# Nanobody mutations against phosphoglycolate phosphatase

Target, phosphoglycolate phosphatase from Dethiosulfovibrio: MIKVVLFDFDMTLVDSSQGITDCVNAVASKMGLPSVTKDQVLGIIGIPLETGLHRLWGDYDEAWLAEYRRIFRETEYAGIVPFPDTLPMLEKLRSIGIKVGVATNRQIAEPVVRAVGLFDHLDLVMGLGKEYRPKPEPDMILAAMENLGGNLAETVYVGDTDIDMKTACSAGMRGVGVTSGVFSASQLVDAGAWRTLDGVGFLIELVRRDVG

Starting nanobody, numbered sequentially along the chain: EVQLVESGGGLVQPGGSLRLSCAASGRTFSSLSMAWYRQAPGKGRELVAGILTSGSTKYADSVKGRFTISRDNAKNTLYLQMNSLRPEDTAVYYCAALAFYVRRPENLLGRQFQYWGQGTLVTVSS

This is the structural model for those sequences.
């Protein structure tokens, strides 16, 4: 019986692709850096932001991160929008006693989770902390599972990237891959997915039917 | 990244009152769940009181009705008001912070707190 469901955030619960692209390009314009495409941004969603900025521009400066955060704070995370089935799915899982949490490589998770209206529907919101190594290391999802009182047999991790599936494998936890990001079902299986879904809305059927 | 500094400890007589403060460095204080822990001589560290970002609180049974935890997000400060103090309250008191959100106070697990102060000694003795 699945009793704990942990989620990645970007491209799993929300479509953040346009918002992040717009924000990165605003930083690029102000800092004299090359503009980026949405496809390039999609390739870095899910890894730590500092690493992602380094990948985009071949270098990293704290001023770029500071400006990125300032823009999102001032625009209240413009362009980041929950998928249509995210909120109904969370409410249904919680209504049947399943604990739900977010574990993300974002350094600071709570503000964006609040801005998109999901905060009050989650039991735990975990960003990349001082003590946790970033995904694909298993640290965050193991700590989140422990906090919510789950064990490996009762917990699944849901994400949209190969990094998410590798994280689940590293933890010894079943990974559920969603195709809402850039990875296909076959790519997610190749990365270690136990199951794949075309979006989080199908998770309710998986949880009720295949728990064992 | 987050620094916690306790103050307000000292010597007080049984039945007295004391207010502990914990100043937090950082602009994200409002996103931290916070707690007071204490460690008496020869004992392990134990939860005294916790407070979530929502304002929801939890108290150890031994301090309910006597101690009040509160937070002032504008001043980045956590407080513990301790009334009707007893000799068994003698301990080093620690401020602690959890850098991730939990919805329920019972999920404030001591082993997962990431930030700790240096402690302030409270001695209750005549």
């Amino acid at each position: 019986m699945i009793k704990v469901v942990l989620f990645d955030f970007d491209m799993t619960l929300v479509d953040s692709s346009q918002g992040i692209t717009d924000c990165v390009n605003a930083v690029a314009s102000k800092m004299g850096l090359p503009s980026v495409t949405k496809d390039q941004v999609l390739g870095i969603i899910g890894i730590p932001l500092e690493t992602g900025l380094h990948r985009l521009w071949g270098d990293y400066d704290e001023a770029w991160l500071a400006e990125y955060r300032r823009i999102f704070r001032e625009t209240e995370y413009a362009g980041i929008v929950p998928f249509p089935d995210t909120l109904p799915m969370l409410e249904k899982l919680r209504s049947i006693g399943i604990k739900v949490g977010v574990a993300t490589n974002r350094q600071i998770a709570e503000p964006v989770v609040r801005a998109v209206g999901l905060f009050d529907h989650l039991d735990l919101v975990m960003g990349l902390g001082k003590e946790y190594r970033p995904k694909p290391e298993p640290d965050m999802i193991l700590a989140a599972m422990e906090n919510l009182g789950g064990n490996l047999a009762e917990t699944v991790y849901v994400g949209d990237t190969d990094i998410d599936m590798k994280t689940a494998c590293s933890a010894g936890m079943r990974g559920v891959g969603v195709t809402s990001g850039v990875f296909s079902a076959s790519q997610l299986v190749d990365a270690g997915a136990w199951r794949t879904l075309d979006g989080v809305g199908f998770l309710i059927e998986l949880v009720r039917r295949d728990v064992g | 990244e987050v620094q916690l500094v306790e103050s307000g400890g000292g010597l007080v007589q049984p039945g007295g009152s004391l207010r502990l403060s914990c100043a937090a460095s950082g602009r994200t204080f409002s996103s931290l769940s916070m707690a007071w822990y204490r460690q008496a001589p020869g004992k392990g560290r134990e939860l005294v009181a916790g407070i979530l970002t929502s304002g929801s609180t939890k108290y150890a049974d031994s301090v309910k009705g006597r101690f009040t935890i509160s937070r002032d997000n504008a001043k980045n400060t956590l407080y513990l008001q301790m009334n009707s103090l007893r000799p068994e309250d003698t301990a080093v008191y620690y401020c602690a912070a959890l850098a991730f959100y939990v919805r329920r106070p019972e999920n404030l697990l001591g082993r997962q707190f990431q930030y700790w102060g240096q402690g302030t000694l409270v001695t209750v003795s005549s």

All structures and binding effects here are computed, and however plausible, none has been measured.

## CDR3 at the target's strand and flanking helix

Q: Binder R103 hydrogen-bonds to the backbone of target F119, D120, L122 and D123, while binder R111 forms a salt bridge with target E146. What does R103→V/R111→N do?

A: Computed binding goes down sharply, and the starting design stays. The mutant has no reliable bound structure. Valine cannot make arginine's side-chain hydrogen bonds and asparagine lacks its charge, so either loss could be responsible.

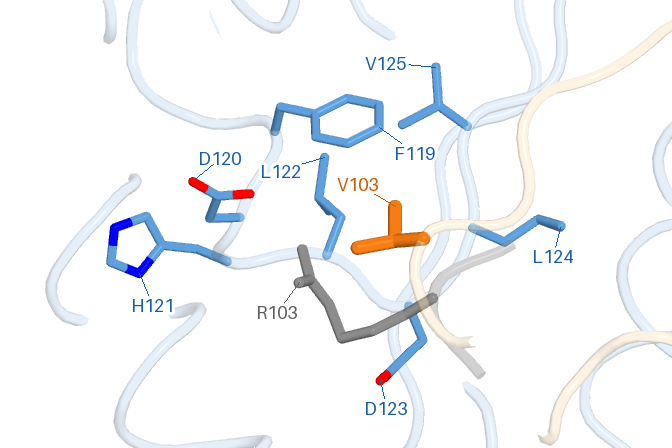
R103→V beside target F119 to V125, with the old side chain gray, the new one orange and target residues blue. Throughout, dashed lines are the polar contacts of just the one model drawn; a bond that most other predictions lack is treated as absent in the text.

Q: Binder Q112 hydrogen-bonds to target N147 and the backbone of A143. How does R103→G/Q112→N fare, shortening it while removing the arginine that reaches the target's D120 loop?

A: It is strongly disfavored by the calculation and is not kept. Its placement on the target is uncertain. Glycine may cost loop contacts and loosen CDR3, but its share cannot be separated from that of Q112→N.

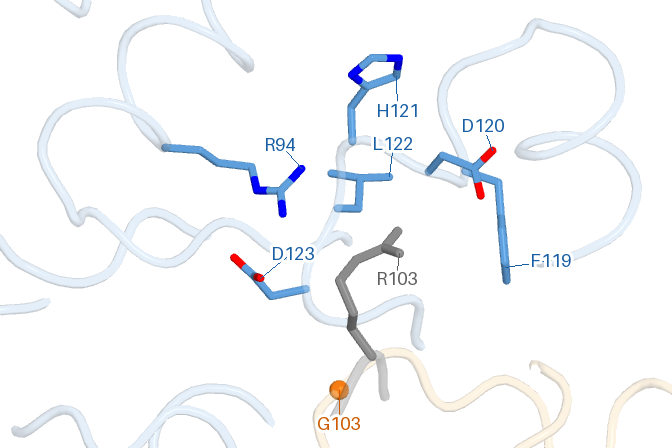
R103→G, overlaid on the earlier design's pose, near target R94 and F119 to D123.

Q: Binder Y101 rests against target F119, L124 and V125, and its backbone pairs with that of V125. What follows from Y101→E/R111→S, which also replaces the partner of target E146?

A: The pair is expected to reduce affinity greatly, so the start remains the best design so far. No dependable complex emerges. A carboxylate probably suits this hydrophobic patch poorly, and losing the salt bridge may add to the cost.

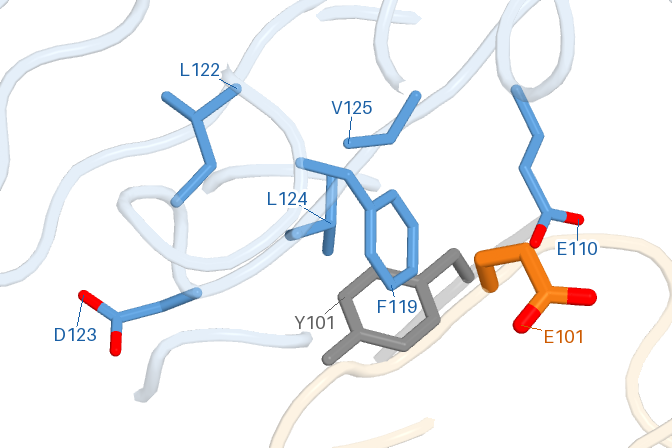
Y101→E near target F119, L124 and V125.

## The E131 loop and the neighboring strand

Q: Binder A99 has no lasting contact with the target, and binder Q114 lies against target E131. What is the effect of A99→V/Q114→H?

A: Computed binding goes up by a large margin, and both mutations are carried forward. Binder V99 now touches target E131, while H114 contacts E131 and Y132 and hydrogen-bonds to Y132. Binder Q112 also settles against target N147. The larger aliphatic group and the polar ring seem to fit this target loop more closely, though neither can be credited alone.

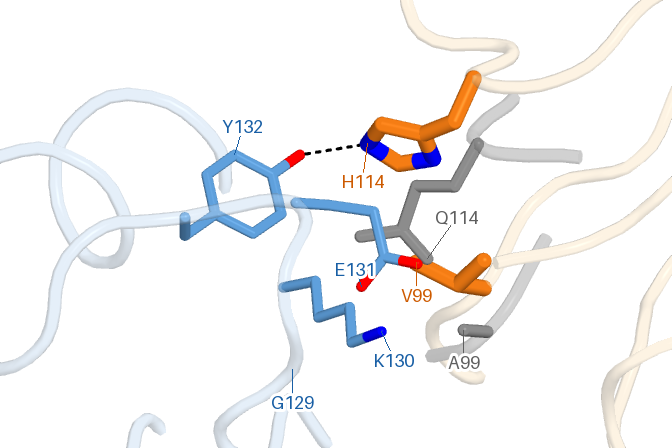
A99→V and Q114→H beside target G129, K130, E131 and Y132.

Q: Binder F100 sits among target L124, M126, Y132 and N147, and R103 still reaches the target's D120 loop. How does F100→L/R103→N compare with the best design so far?

A: The calculation disfavors it heavily, and it is dropped. With no trustworthy binding geometry, the cause is a guess: leucine may fill the site less fully, and asparagine may be too short to replace arginine.

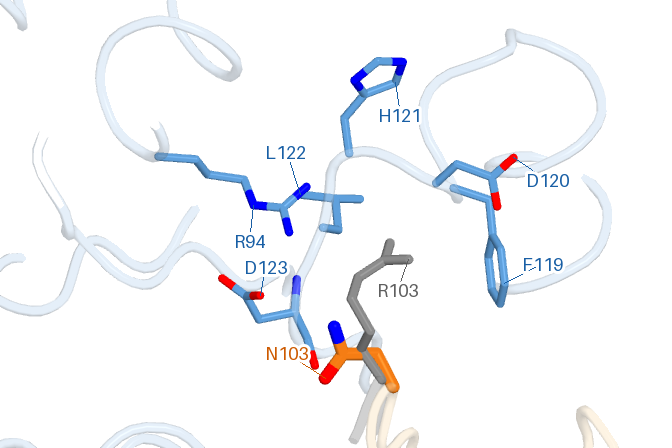
R103→N, overlaid on the earlier design's pose, near target R94, D120 and D123.

## The N147 helix and the E131 loop

Q: Binder G110 makes no stable target contact, whereas Q112 hydrogen-bonds to target A143 and N147 and leans on the latter. What happens with G110→E/Q112→S?

A: This mutant is expected to enhance affinity and becomes the best design so far. Binder S112 keeps only the hydrogen bond to target N147, binder E110 finds no steady partner, and F100 loses touch with target Y132. These contacts do not explain the gain.

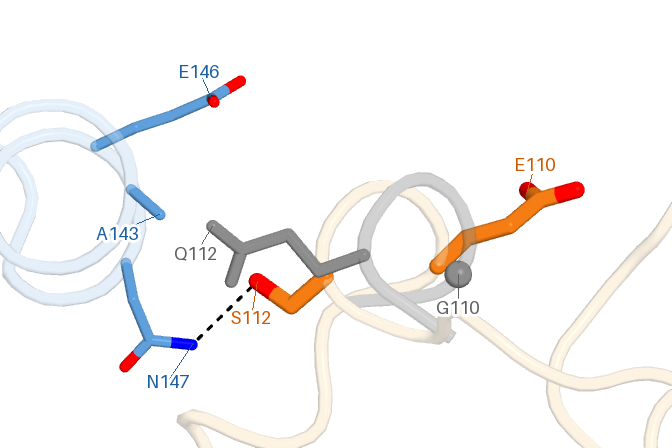
G110→E and Q112→S with target A143, E146 and N147.

Q: Binder H114 contacts target E131 and hydrogen-bonds to Y132. Its neighbor Y115 lies against E131 and hydrogen-bonds to it. What does H114→Y/Y115→P bring?

A: Computed binding goes down, so neither mutation is kept. Binder Y114 touches target E131 but not Y132, and P115 has no persistent contact. The lost side-chain hydrogen bonds probably outweigh gains elsewhere, which include a bond from the backbone of binder V2 to target E131.

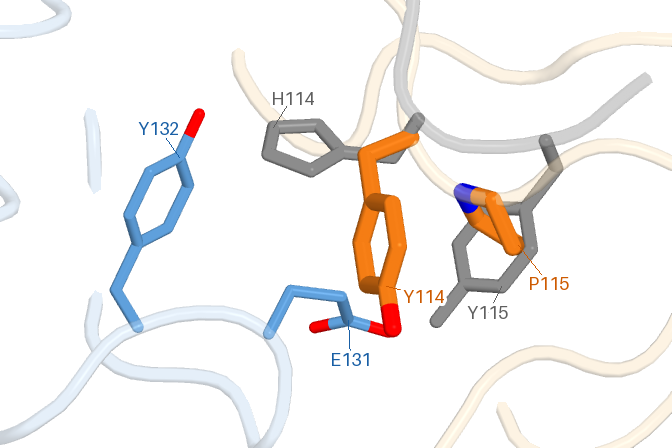
H114→Y and Y115→P beside target E131 and Y132.

Q: Binder R27, in CDR1, forms a salt bridge with target E131. Binder N107 hydrogen-bonds to target N147 through both backbone and side chain. How does R27→K/N107→D fare?

A: A large reduction in affinity is expected, and the mutant is set aside. K27 preserves the salt bridge, but D107 only grazes target N147 and L148. Position 107 is the likelier cause, since aspartate cannot donate a hydrogen bond to a backbone carbonyl as asparagine can. New packing of binder L109 and R111 against target E146 does not compensate.

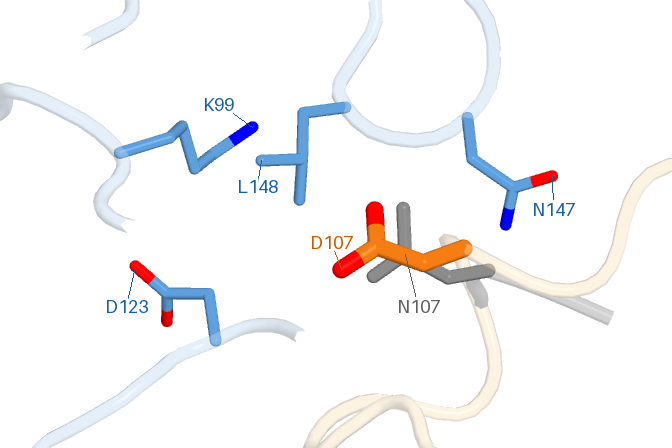
N107→D near target K99, D123, N147 and L148.

Q: Binder F100 now contacts target L124, M126 and N147, and binder L109 also rests on N147. What comes of enlarging both with F100→Y/L109→F?

A: The mutant is strongly disfavored by the calculation and is not retained. It cannot be placed on the target with confidence. Crowding near N147 is possible, but this pair alone does not show which mutation is at fault.

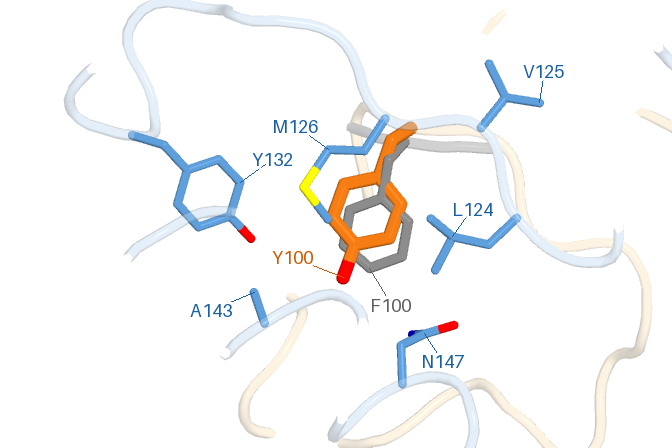
F100→Y among target L124, M126, Y132 and N147.

Q: N107→T/H114→V puts branched side chains where the binder hydrogen-bonds to target N147 and Y132. Which way does computed binding move?

A: It goes down steeply, leaving the best design so far unchanged. Binder T107 touches target N147 and L148 and still bonds to the N147 backbone, but its own backbone bond is gone. V114 contacts target E131 and loses Y132. Added packing apparently cannot replace the polar fit at one or both sites.

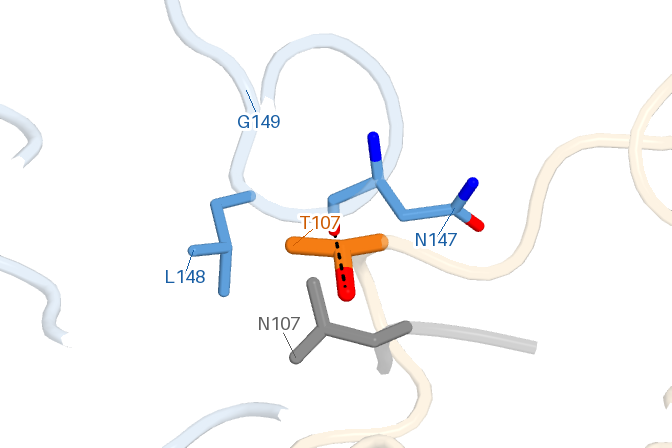
N107→T beside target N147, L148 and G149.

## The hydrophobic surface around L124 and V125

Q: Binder Y101 covers target F119, L124 and V125, while N107 holds target N147. What is the result of Y101→D/N107→G?

A: It is expected to reduce affinity severely and is discarded. No reliable bound arrangement is found. As with glutamate, a charge at position 101 probably conflicts with the nonpolar surface, and glycine also removes the amide at 107.

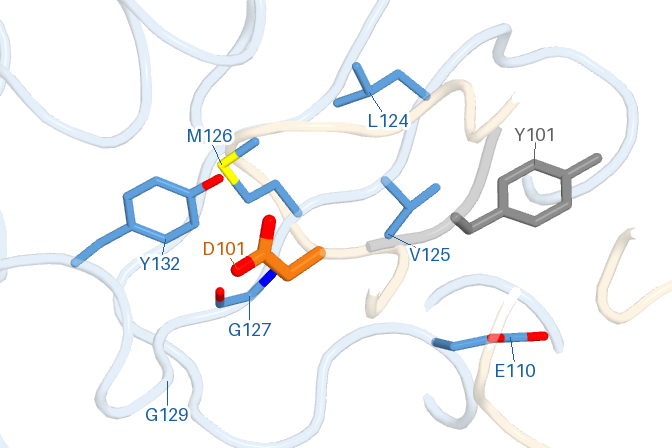
Y101→D, overlaid on the earlier design's pose, near target E110, L124, V125 and M126.

Q: Binder V99 touches target E131, and Y101 lies along the target strand at V125. What does V99→H/Y101→F do?

A: The calculation disfavors it by a wide margin, so V99 and Y101 stay. F101 keeps the tyrosine's contacts, H99 reaches target E131 and Y132, and binder R103 gains contacts with the target's D120 loop. However, binder N107 loses its backbone hydrogen bond to target N147. The bulkier histidine may shift CDR3, but the contacts explain so large a drop poorly.

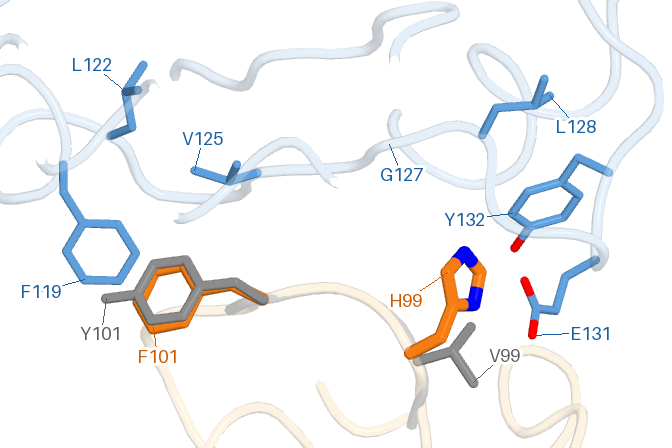
V99→H and Y101→F with target F119, V125, E131 and Y132.

Q: Binder V102 only brushes target D123, L124 and N147, the last of which is hydrogen-bonded to binder N107. How does V102→R/N107→S turn out?

A: Computed binding falls far, and the mutant is not kept. Its position on the target is unresolved. Arginine may be hard to accommodate beside L124, and serine may not reach as asparagine does.

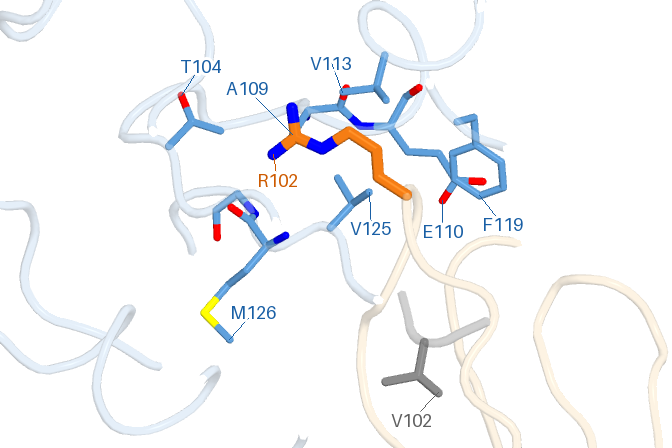
V102→R, overlaid on the earlier design's pose, near target E110, V113, F119 and V125.

Q: F100→Y/V102→I adds a hydroxyl to the binder ring facing target L124, M126 and N147, and lengthens the lightly engaged valine. What changes?

A: Computed binding is about level, and the best design so far stands. Y100 keeps the ring's contacts and adds a hydrogen bond to target N147, while I102 settles against L124, with no net benefit. Since tyrosine is tolerated here, the earlier F100→Y/L109→F loss more likely stems from L109→F or from that combination.

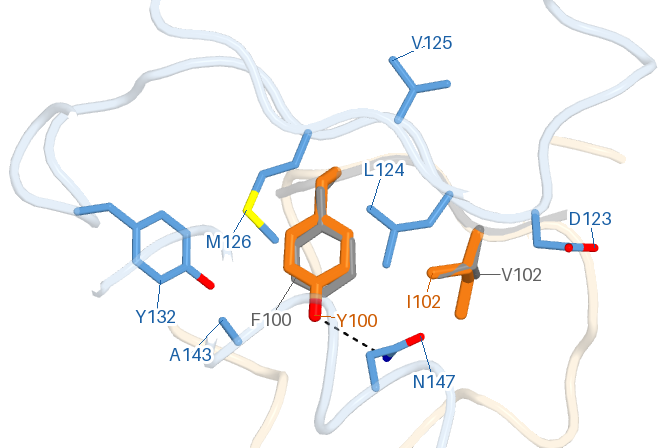
F100→Y and V102→I with target L124, M126 and N147.

Q: Y101→W/V102→I pairs the same isoleucine with a larger ring where the binder meets target F119, L124 and V125. How does it compare?

A: It is neither favored nor disfavored by the calculation, and is not carried forward. Binder W101 retains the backbone bond to V125 and spreads onto target E110, L122 and D123, while I102 again meets L124. The site seems to accept a larger aromatic group without rewarding the extra contact.

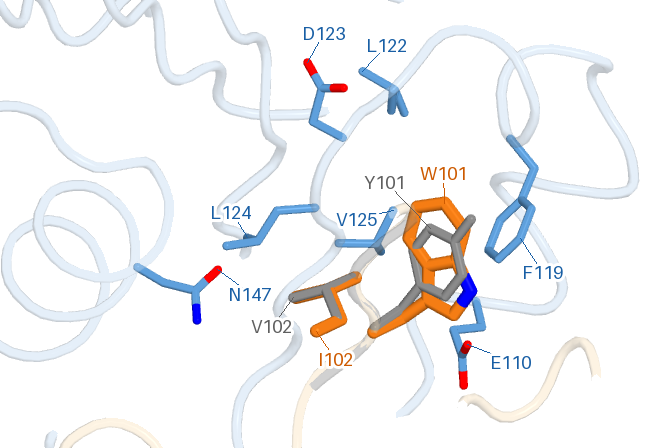
Y101→W and V102→I with target E110, F119 and L122 to V125.

## The whole interface

The best design overall carries A99→V/G110→E/Q112→S/Q114→H. It has a confidently predicted interface and is strongly favored over the start.

Its sequence: EVQLVESGGGLVQPGGSLRLSCAASGRTFSSLSMAWYRQAPGKGRELVAGILTSGSTKYADSVKGRFTISRDNAKNTLYLQMNSLRPEDTAVYYCAALVFYVRRPENLLERSFHYWGQGTLVTVSS

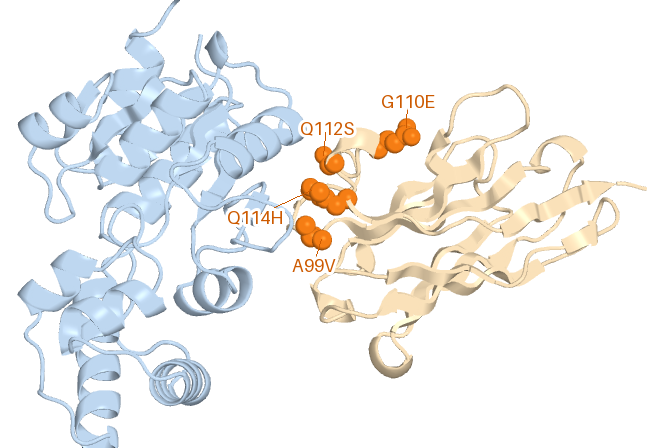
The final complex, with the target pale blue, the binder pale orange and side chains that differ from the start as orange spheres.

The predictions favor a CDR3 that pairs its backbone with target D123 and V125 and covers the adjoining hydrophobic surface with aromatic rings. Phenylalanine or tyrosine suits binder position 100, tyrosine or tryptophan suits 101, and valine or isoleucine suits 102. Arginine appears worth keeping at 103, despite the like charge of nearby target R94.

At the target's E131 loop, they favor binder V99 and H114 together, supported by Y115 and a positive charge at 27. Along the target helix bearing E146 and N147, they favor binder N107, L109 and R111, with the E110/S112 pair.

The predictions argue against acids at binder position 101, short side chains at 103, replacing N107, extra bulk at 109, and giving up the hydrogen bond from H114 to target Y132. Because every mutant changes two positions, these preferences for single residues remain inferences.